# Designing a nanobody against the ribonuclease P protein component

The target is the ribonuclease P protein component of *Spirochaeta thermophila*.

Target sequence: MKRSLTKKERLARPKDIQRLFLEGRKVRVKGAGLTFIENGRDYCRILFVVPRSIKSKVERNRLKRVARECVRLQKDLLPPGYDLALILFPGDYLYEARMEQFRSLLKAAELVGEMDRIS

Starting nanobody, numbered sequentially along its chain: QVQLQESGGGLVQAGGSLRLSCAVSGITVSNALMYWYRQAPGKQRELVAIIHPSGRIFYADSAKGRFTISRDNTKNTVYLQMDNLKPEDTAVYYCNAFVSGKSYWGQGTQVTVSS

In silico complex, binder last:
């Protein structure tokens, strides 16, 4: 409900997308990839990418929906100030594995802060 | 409770320097993404600099070559050294910490650069 992705959080302008892919940093985990760059804003903008090898419109739309949901439900994990492109590679991955792929990408990208544990 | 307190702002002539401090309690600054932002009247808040937990630093184009972000882990404090200040740098400067899925903001410190 309260974790929507608003219009300002969409990375849509061609020049911005080009900058992201030409100048951005890339990280990858099994099943997913993330390209990201600092955007100078106090919020993130997000693009969802499907591999060109997937030709089926139904499957392409499904992967985009899964990617969007993984980010939407975990939006609080995104530090402000980045343009990002998330790509989910096809595979037999359950919902929780996709959620973990996103978290692992953020860790690989060094976009995670951790509070000290109580112990 | 996480608290961020900015200080060091003020009035300075163009070409001058200021050092901003962000004293942090409740978290360890080396475990957070630490940001400086600024906001001029009537403008959107804009990124100035980031220091990541790893020590990796990013500067916005407006800050490159003139501003330096650093941290002192023993004082749990983040700094923004601002040199060769210009009237365009006039803004409220904010410290921000991102850790464990949350952003924590200071109240800001005013920087005014006269021509």
């Amino acid at each position: 409900m309260k974790r929507s992705l608003t219009k300002k959080e969409r990375l849509a302008r061609p020049k911005d997308i080009q900058r992201l892919f030409l100048e951005g940093r890339k990280v990858r985990v099994k099943g997913a990839g993330l390209t990201f760059i600092e955007n100078g804003r106090d919020y993130c903008r997000i693009l969802f990418v499907v591999p060109r090898s997937i030709k089926s419109k139904v499957e392409r739309n499904r992967l985009k929906r899964v990617a969007r949901e993984c980010v939407r439900l975990q939006k609080d994990l995104l530090p402000p100030g980045y343009d990002l492109a998330l790509i989910l590679f096809p595979g037999d991955y359950l919902y929780e594995a996709r959620m973990e792929q996103f978290r692992s990408l953020l860790k690989a990208a060094e976009l995670v802060g951790e509070m000290d544990r109580i112990s | 409770q996480v608290q961020l307190q900015e200080s060091g702002g003020g009035l300075v002539q163009a070409g001058g320097s200021l050092r901003l401090s962000c004293a942090v309690s409740g978290i360890t600054v080396s475990n957070a993404l630490m940001y400086w932002y600024r906001q001029a009247p009537g403008k959107q808040r804009e990124l100035v600099a980031i220091i990541h937990p790893s020590g990796r630093i990013f500067y916005a184009d407006s800050a490159k070559g003139r501003f330096t972000i650093s941290r002192d882990n023993t004082k749990n404090t983040v700094y923004l050294q601002m040199d060769n200040l210009k009237p365009e740098d006039t803004a409220v400067y904010y410290c921000n910490a991102f850790v464990s899925g949350k952003s924590y903001w200071g109240q800001g410190t005013q920087v005014t650069v006269s021509s």

All structures and outcomes here are computed rather than measured, with each effect judged by comparing predicted interfaces.

## 1. L33Q and Y35W

In the binder's CDR1, L33 rests against target P79, Y82, L111 and V112, while Y35 lies on target P80 and hydrogen-bonds to its backbone. What do L33Q and Y35W do together?

They bring a large predicted loss. The variant cannot be placed reliably on the target, so contacts offer no explanation.

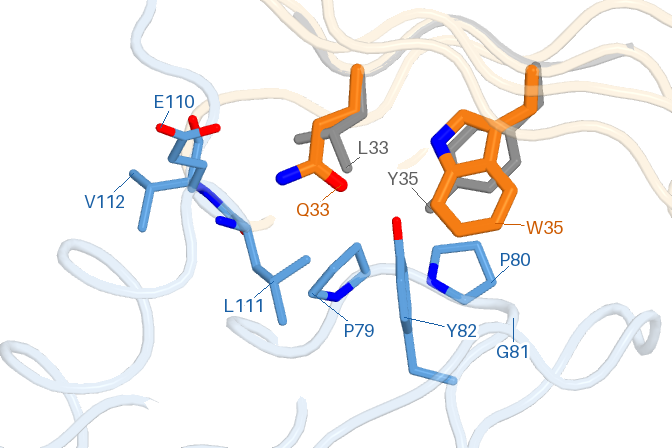
L33Q and Y35W overlaid on the parent's pose near target P80 and Y82, with old side chains gray, new ones orange and target residues blue. Each close-up shows one of several predicted models, with close polar atoms joined by dashes; a bond that most other predictions lack is treated as absent in the text.

## 2. L33F and I57T

Binder L33 sits in a largely nonpolar patch, whereas I57 in CDR2 has no stable target contact. How do L33F and I57T fare?

The result is a predicted loss. F33 keeps target P79, L111 and V112 but loses Y82, and binder S54, R56 and V99 also shed contacts. The larger ring may displace its neighbors, though I57T could contribute.

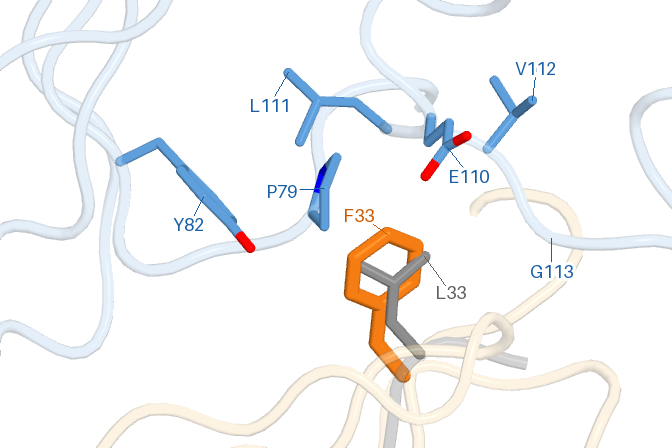
L33F beside target P79, Y82, L111 and V112.

## 3. L33I

What if L33I alone reshapes the side chain facing target P79, Y82, L111 and V112?

The prediction is essentially unchanged, and the parent sequence stays. I33 touches only P79 and L111, suggesting that a similarly sized aliphatic residue can serve without reproducing every contact.

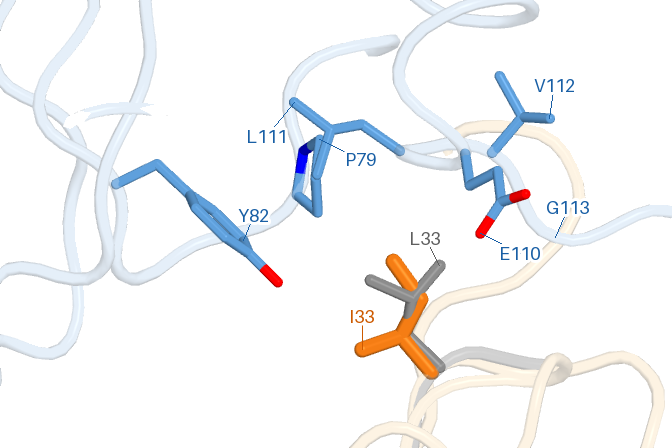
L33I among target P79, Y82 and L111.

## 4. Y35V and S54G

Binder Y35 hydrogen-bonds to the target's P80 backbone, and S54 in CDR2 to target E110. What follows from Y35V and S54G?

A large loss is predicted. V35 has no lasting target contact, and G54 only grazes E110. Neither can supply the old hydroxyl, so either missing bond could matter.

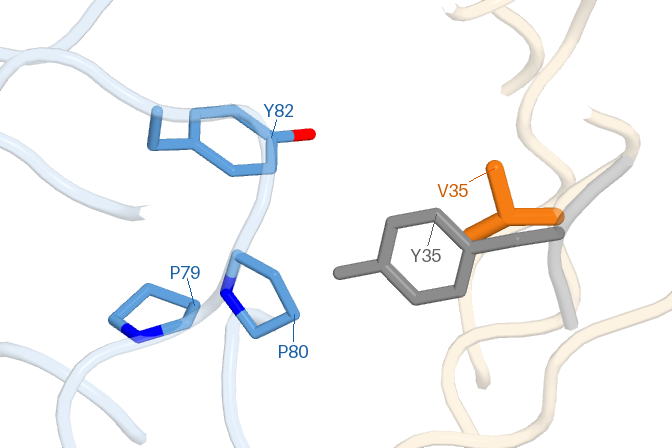
Y35V near target P79, P80 and Y82.

## 5. Y35I

How does Y35I fare alone, replacing the binder ring that lies on target P80?

It gives a large predicted loss, with no reliable pose. Isoleucine is hydrophobic, but presumably cannot replace tyrosine's reach and hydroxyl.

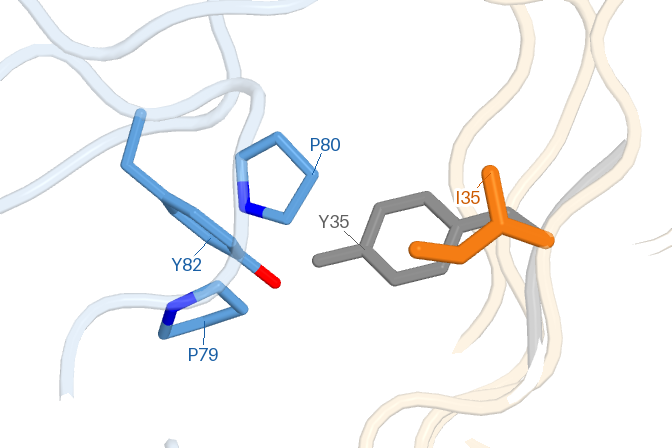
Y35I with target P79, P80 and Y82.

## 6. S100T

In CDR3, binder S100 shares a backbone hydrogen bond with target G113, touches M115 and bonds to its backbone. What does S100T do?

This is a predicted gain, and the variant becomes the parent sequence. T100 keeps the backbone pairing and trades the M115 contacts for another bond to the G113 backbone. Its branched side chain may steady the loop.

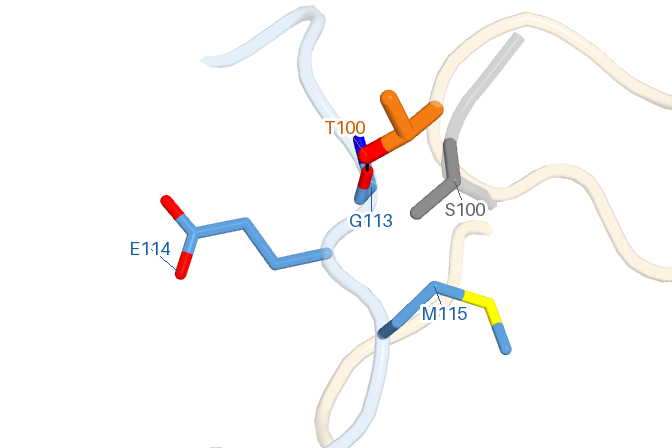
S100T alongside target G113, E114 and M115.

## 7. I50T and G101D

Binder I50 in CDR2 brushes target E38 and Y82, and G101 in CDR3 brushes target D76 and L77. What comes of I50T and G101D?

The pair produces a large predicted loss. D101 presses against the similarly negative D76, T50 only skims Y82, and binder V99 loses target G113. Charge repulsion is a plausible cause, although its effect is not isolated.

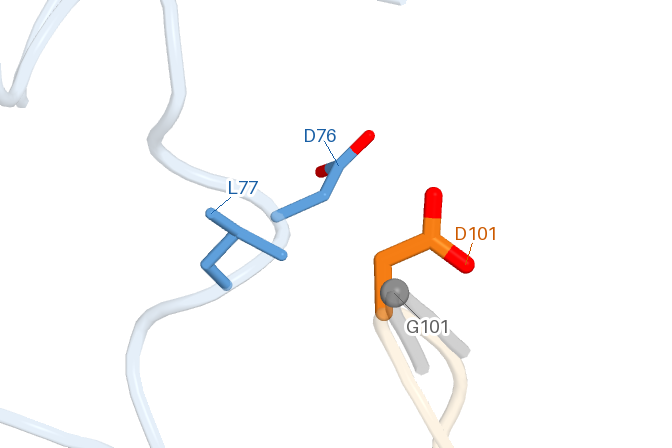
G101D beside target D76 and L77.

## 8. V99I

Binder V99 in CDR3 lies along target G113, E114 and M115. What is the effect of V99I?

A loss is predicted. I99 retains G113 and M115 but loses E114, suggesting that the extra carbon fits this target loop less well.

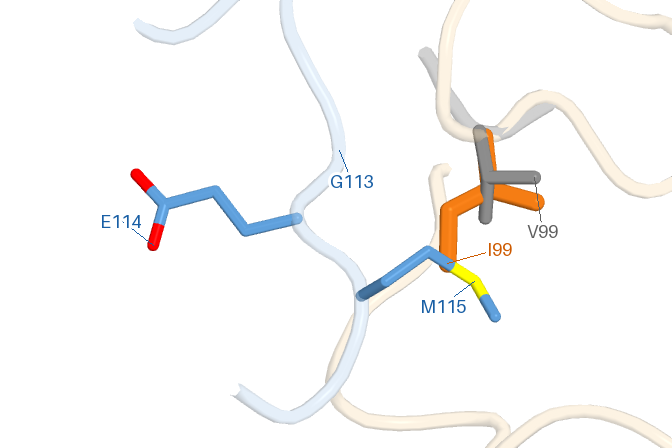
V99I next to target G113, E114 and M115.

## 9. Y35I and N96L

Target P80 meets binder Y35 closely and N96 in CDR3 only faintly. What happens when Y35I is paired with N96L?

The predicted loss is large. I35 makes no stable contact and L96 still only grazes P80, so leucine apparently supplies no substitute for the tyrosine.

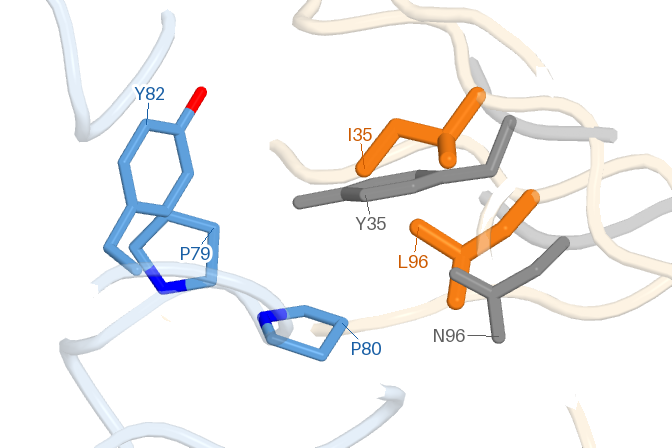
Y35I and N96L around target P80.

## 10. Y35I

With T100 in the parent sequence, binder Y35 still lies on target P80 and bonds to its backbone. What does Y35I alone do here?

Again there is a large predicted loss. I35 fails to hold contact with the target, supporting the inference that tyrosine's packing, hydrogen bond or both are important.

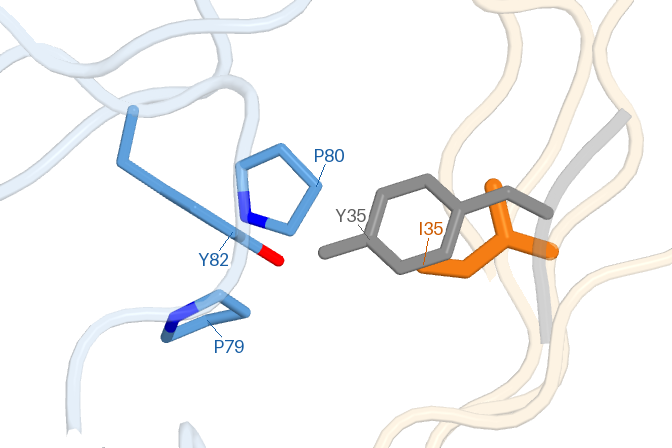
Y35I near target P79, P80 and Y82.

## 11. T100S and S103V

In CDR3, binder T100 bonds to target G113, while S103 scarcely reaches target P80. How do T100S and S103V compare?

They yield a predicted gain and are carried forward. S100 regains its bond to the target's M115 backbone, and V103 settles against P80. Binder Y37, I50 and W105 gain packing with target R41, Y82 and D42, respectively, while binder L33 loses target P79.

Only S103V now differs from the start, so it earns the credit over that sequence, probably because valine suits the nonpolar proline ring.

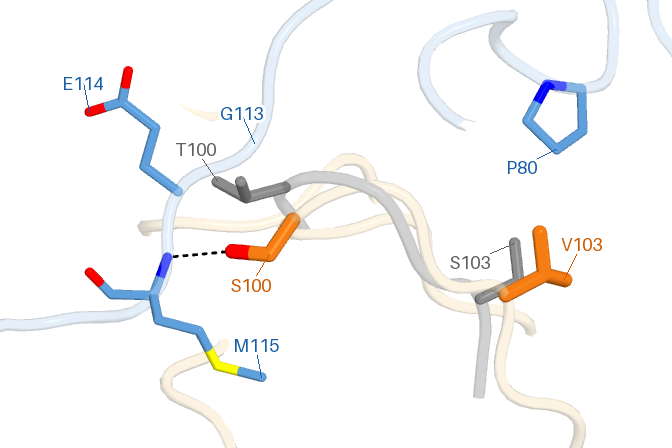
T100S and S103V with target P80, G113 and M115.

## 12. L33K

Binder L33 now contacts target L111 and V112. What does L33K do?

A large predicted loss follows. K33 touches and hydrogen-bonds to target Y82 instead. Binder I27 loses target M115, and binder N31 loses its bonds to target E114 and D116. A charge in this nonpolar patch seems to unsettle CDR1.

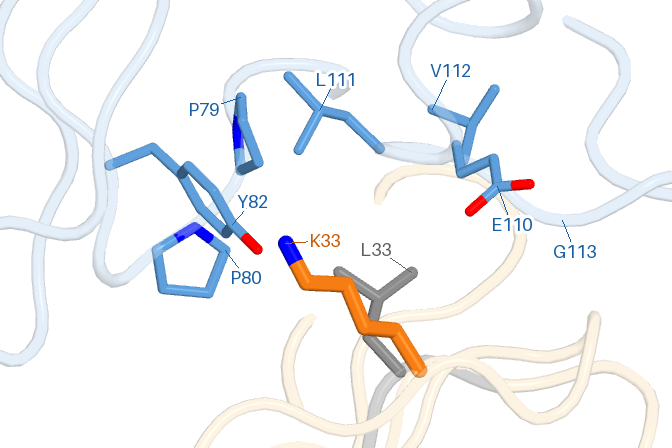
L33K among target Y82, L111 and V112.

## 13. L33F and I50L

Binder L33 meets target L111 and V112, and binder I50 leans on target Y82. What results from L33F with I50L?

The variant shows a large predicted loss. F33 adds target P79, Y82 and G113, but L50 only brushes E38 and Y82. Despite some new contacts elsewhere, binder H52, S54 and R56 lose polar links to target Y82, E110 and E38, respectively. Extra packing may come at the expense of CDR2's fit.

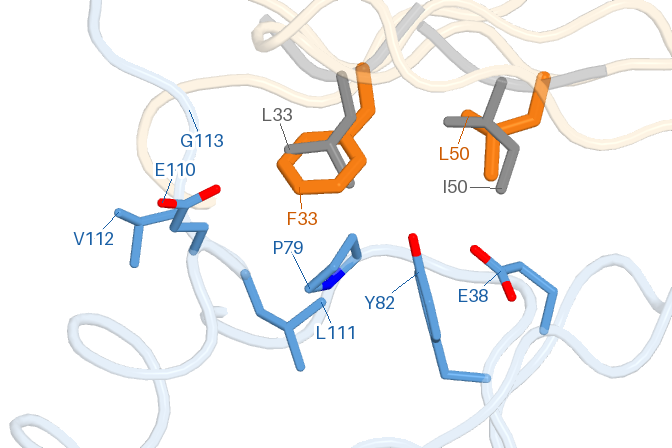
L33F and I50L near target E38, Y82 and L111.

## 14. H52K and F58H

In CDR2, binder H52 hydrogen-bonds to target Y82, and F58 rests on target E38. What do H52K and F58H bring?

A gain is predicted, and both enter the parent sequence. K52 bonds to the target's A109 backbone and lies against E110, while H58 stays on E38. Binder R56 loses its E38 salt bridge and its closeness to target R25, and now pairs with E110. Lysine may suit the acidic E110 enough to offset its own proximity to positive R25, but neither change is tested alone.

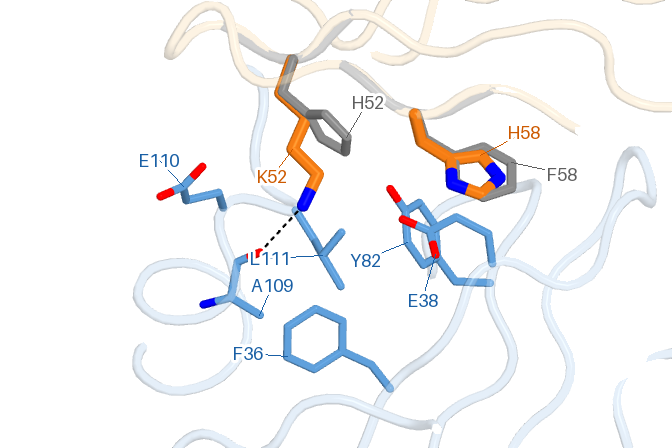
H52K and F58H with target E38, A109 and E110.

## 15. R56N and Y104S

Binder R56 forms a salt bridge with target E110, and Y104 in CDR3 touches target M115. How do R56N and Y104S fare?

The prediction stays about level, so the parent sequence is kept. N56 hydrogen-bonds to E110, perhaps standing in for the salt bridge, while S104 has no persistent contact.

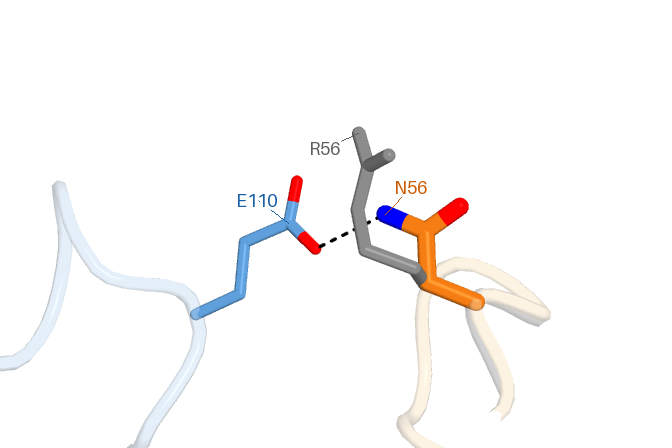
R56N beside target E110.

## 16. R56N and H58Q

Binder R56 pairs with target E110, and H58 rests on target E38. What if R56N comes with H58Q?

This combination gives a predicted loss. N56 again bonds to E110, and Q58 still touches E38. The previous variant points suspicion toward H58Q, but the contacts do not explain the difference.

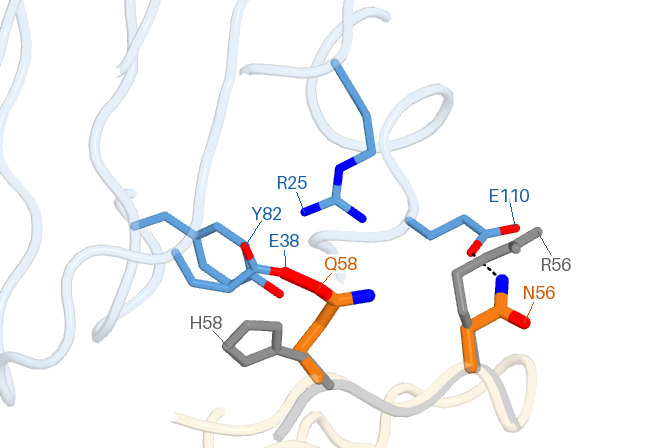
H58Q and R56N near target E38 and E110.

## 17. L33N and S54H

Binder L33 sits against target L111 and V112, and S54 bonds to target E110. What do L33N and S54H do?

They cause a large predicted loss. N33 bonds to the L111 backbone in place of packing, and H54 touches E110 without a hydrogen bond. Binder N31 and V99 lose contacts, and binder R56 nears the like-charged target R25. Lost nonpolar packing and the missing serine bond may both contribute.

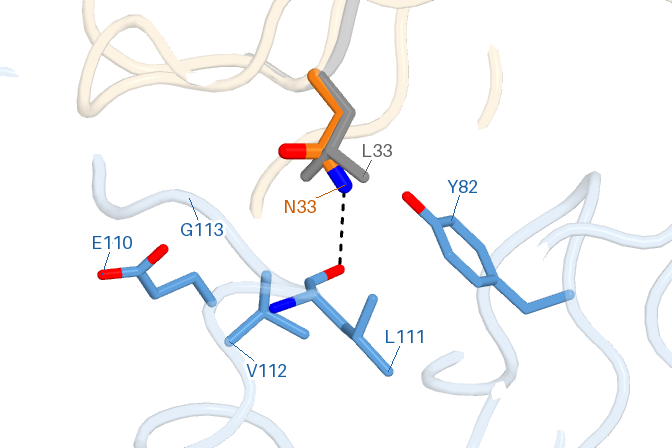
L33N beside target L111 and V112.

## What the predictions favor

The best design is variant 14, which carries H52K, F58H and S103V. It shows a large predicted gain over the start and a confidently modelled interface.

Final sequence: QVQLQESGGGLVQAGGSLRLSCAVSGITVSNALMYWYRQAPGKQRELVAIIKPSGRIHYADSAKGRFTISRDNTKNTVYLQMDNLKPEDTAVYYCNAFVSGKVYWGQGTQVTVSS

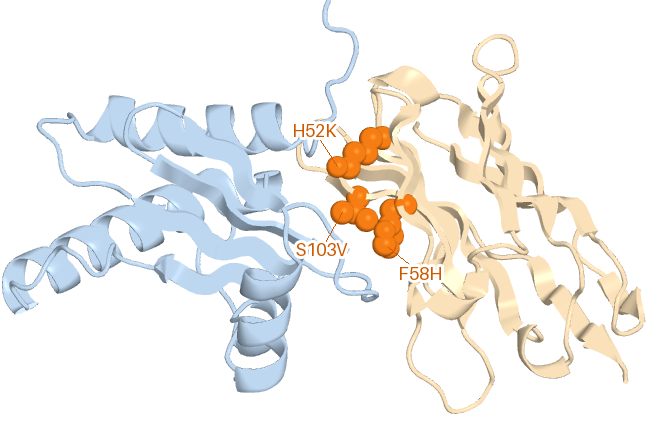
The final complex, with the target pale blue, the binder pale orange and side chains that differ from the start as orange spheres.

The predictions favor aromatic and nonpolar binder residues around target P80: tyrosine at 35, valine at 103 and the untested F98. Position 33 suits leucine or isoleucine near target L111, and valine is preferred to isoleucine at 99. Serine or threonine at 100 keeps the backbone pairing with target G113.

In CDR2, they favor I50 against target Y82, K52 and H58 together, and polar partners for target E110 at 54 and 56. The binder's framework residues Y37, R45 and L47 also engage the target's G40 to D42 loop, though they are never varied.

The clearest things to avoid are replacing binder Y35 and putting lysine at 33. Other polar or aromatic residues at 33, replacements for I50 or S54, and an acid at 101 beside target D76 also accompany predicted losses, although that evidence comes only from paired changes.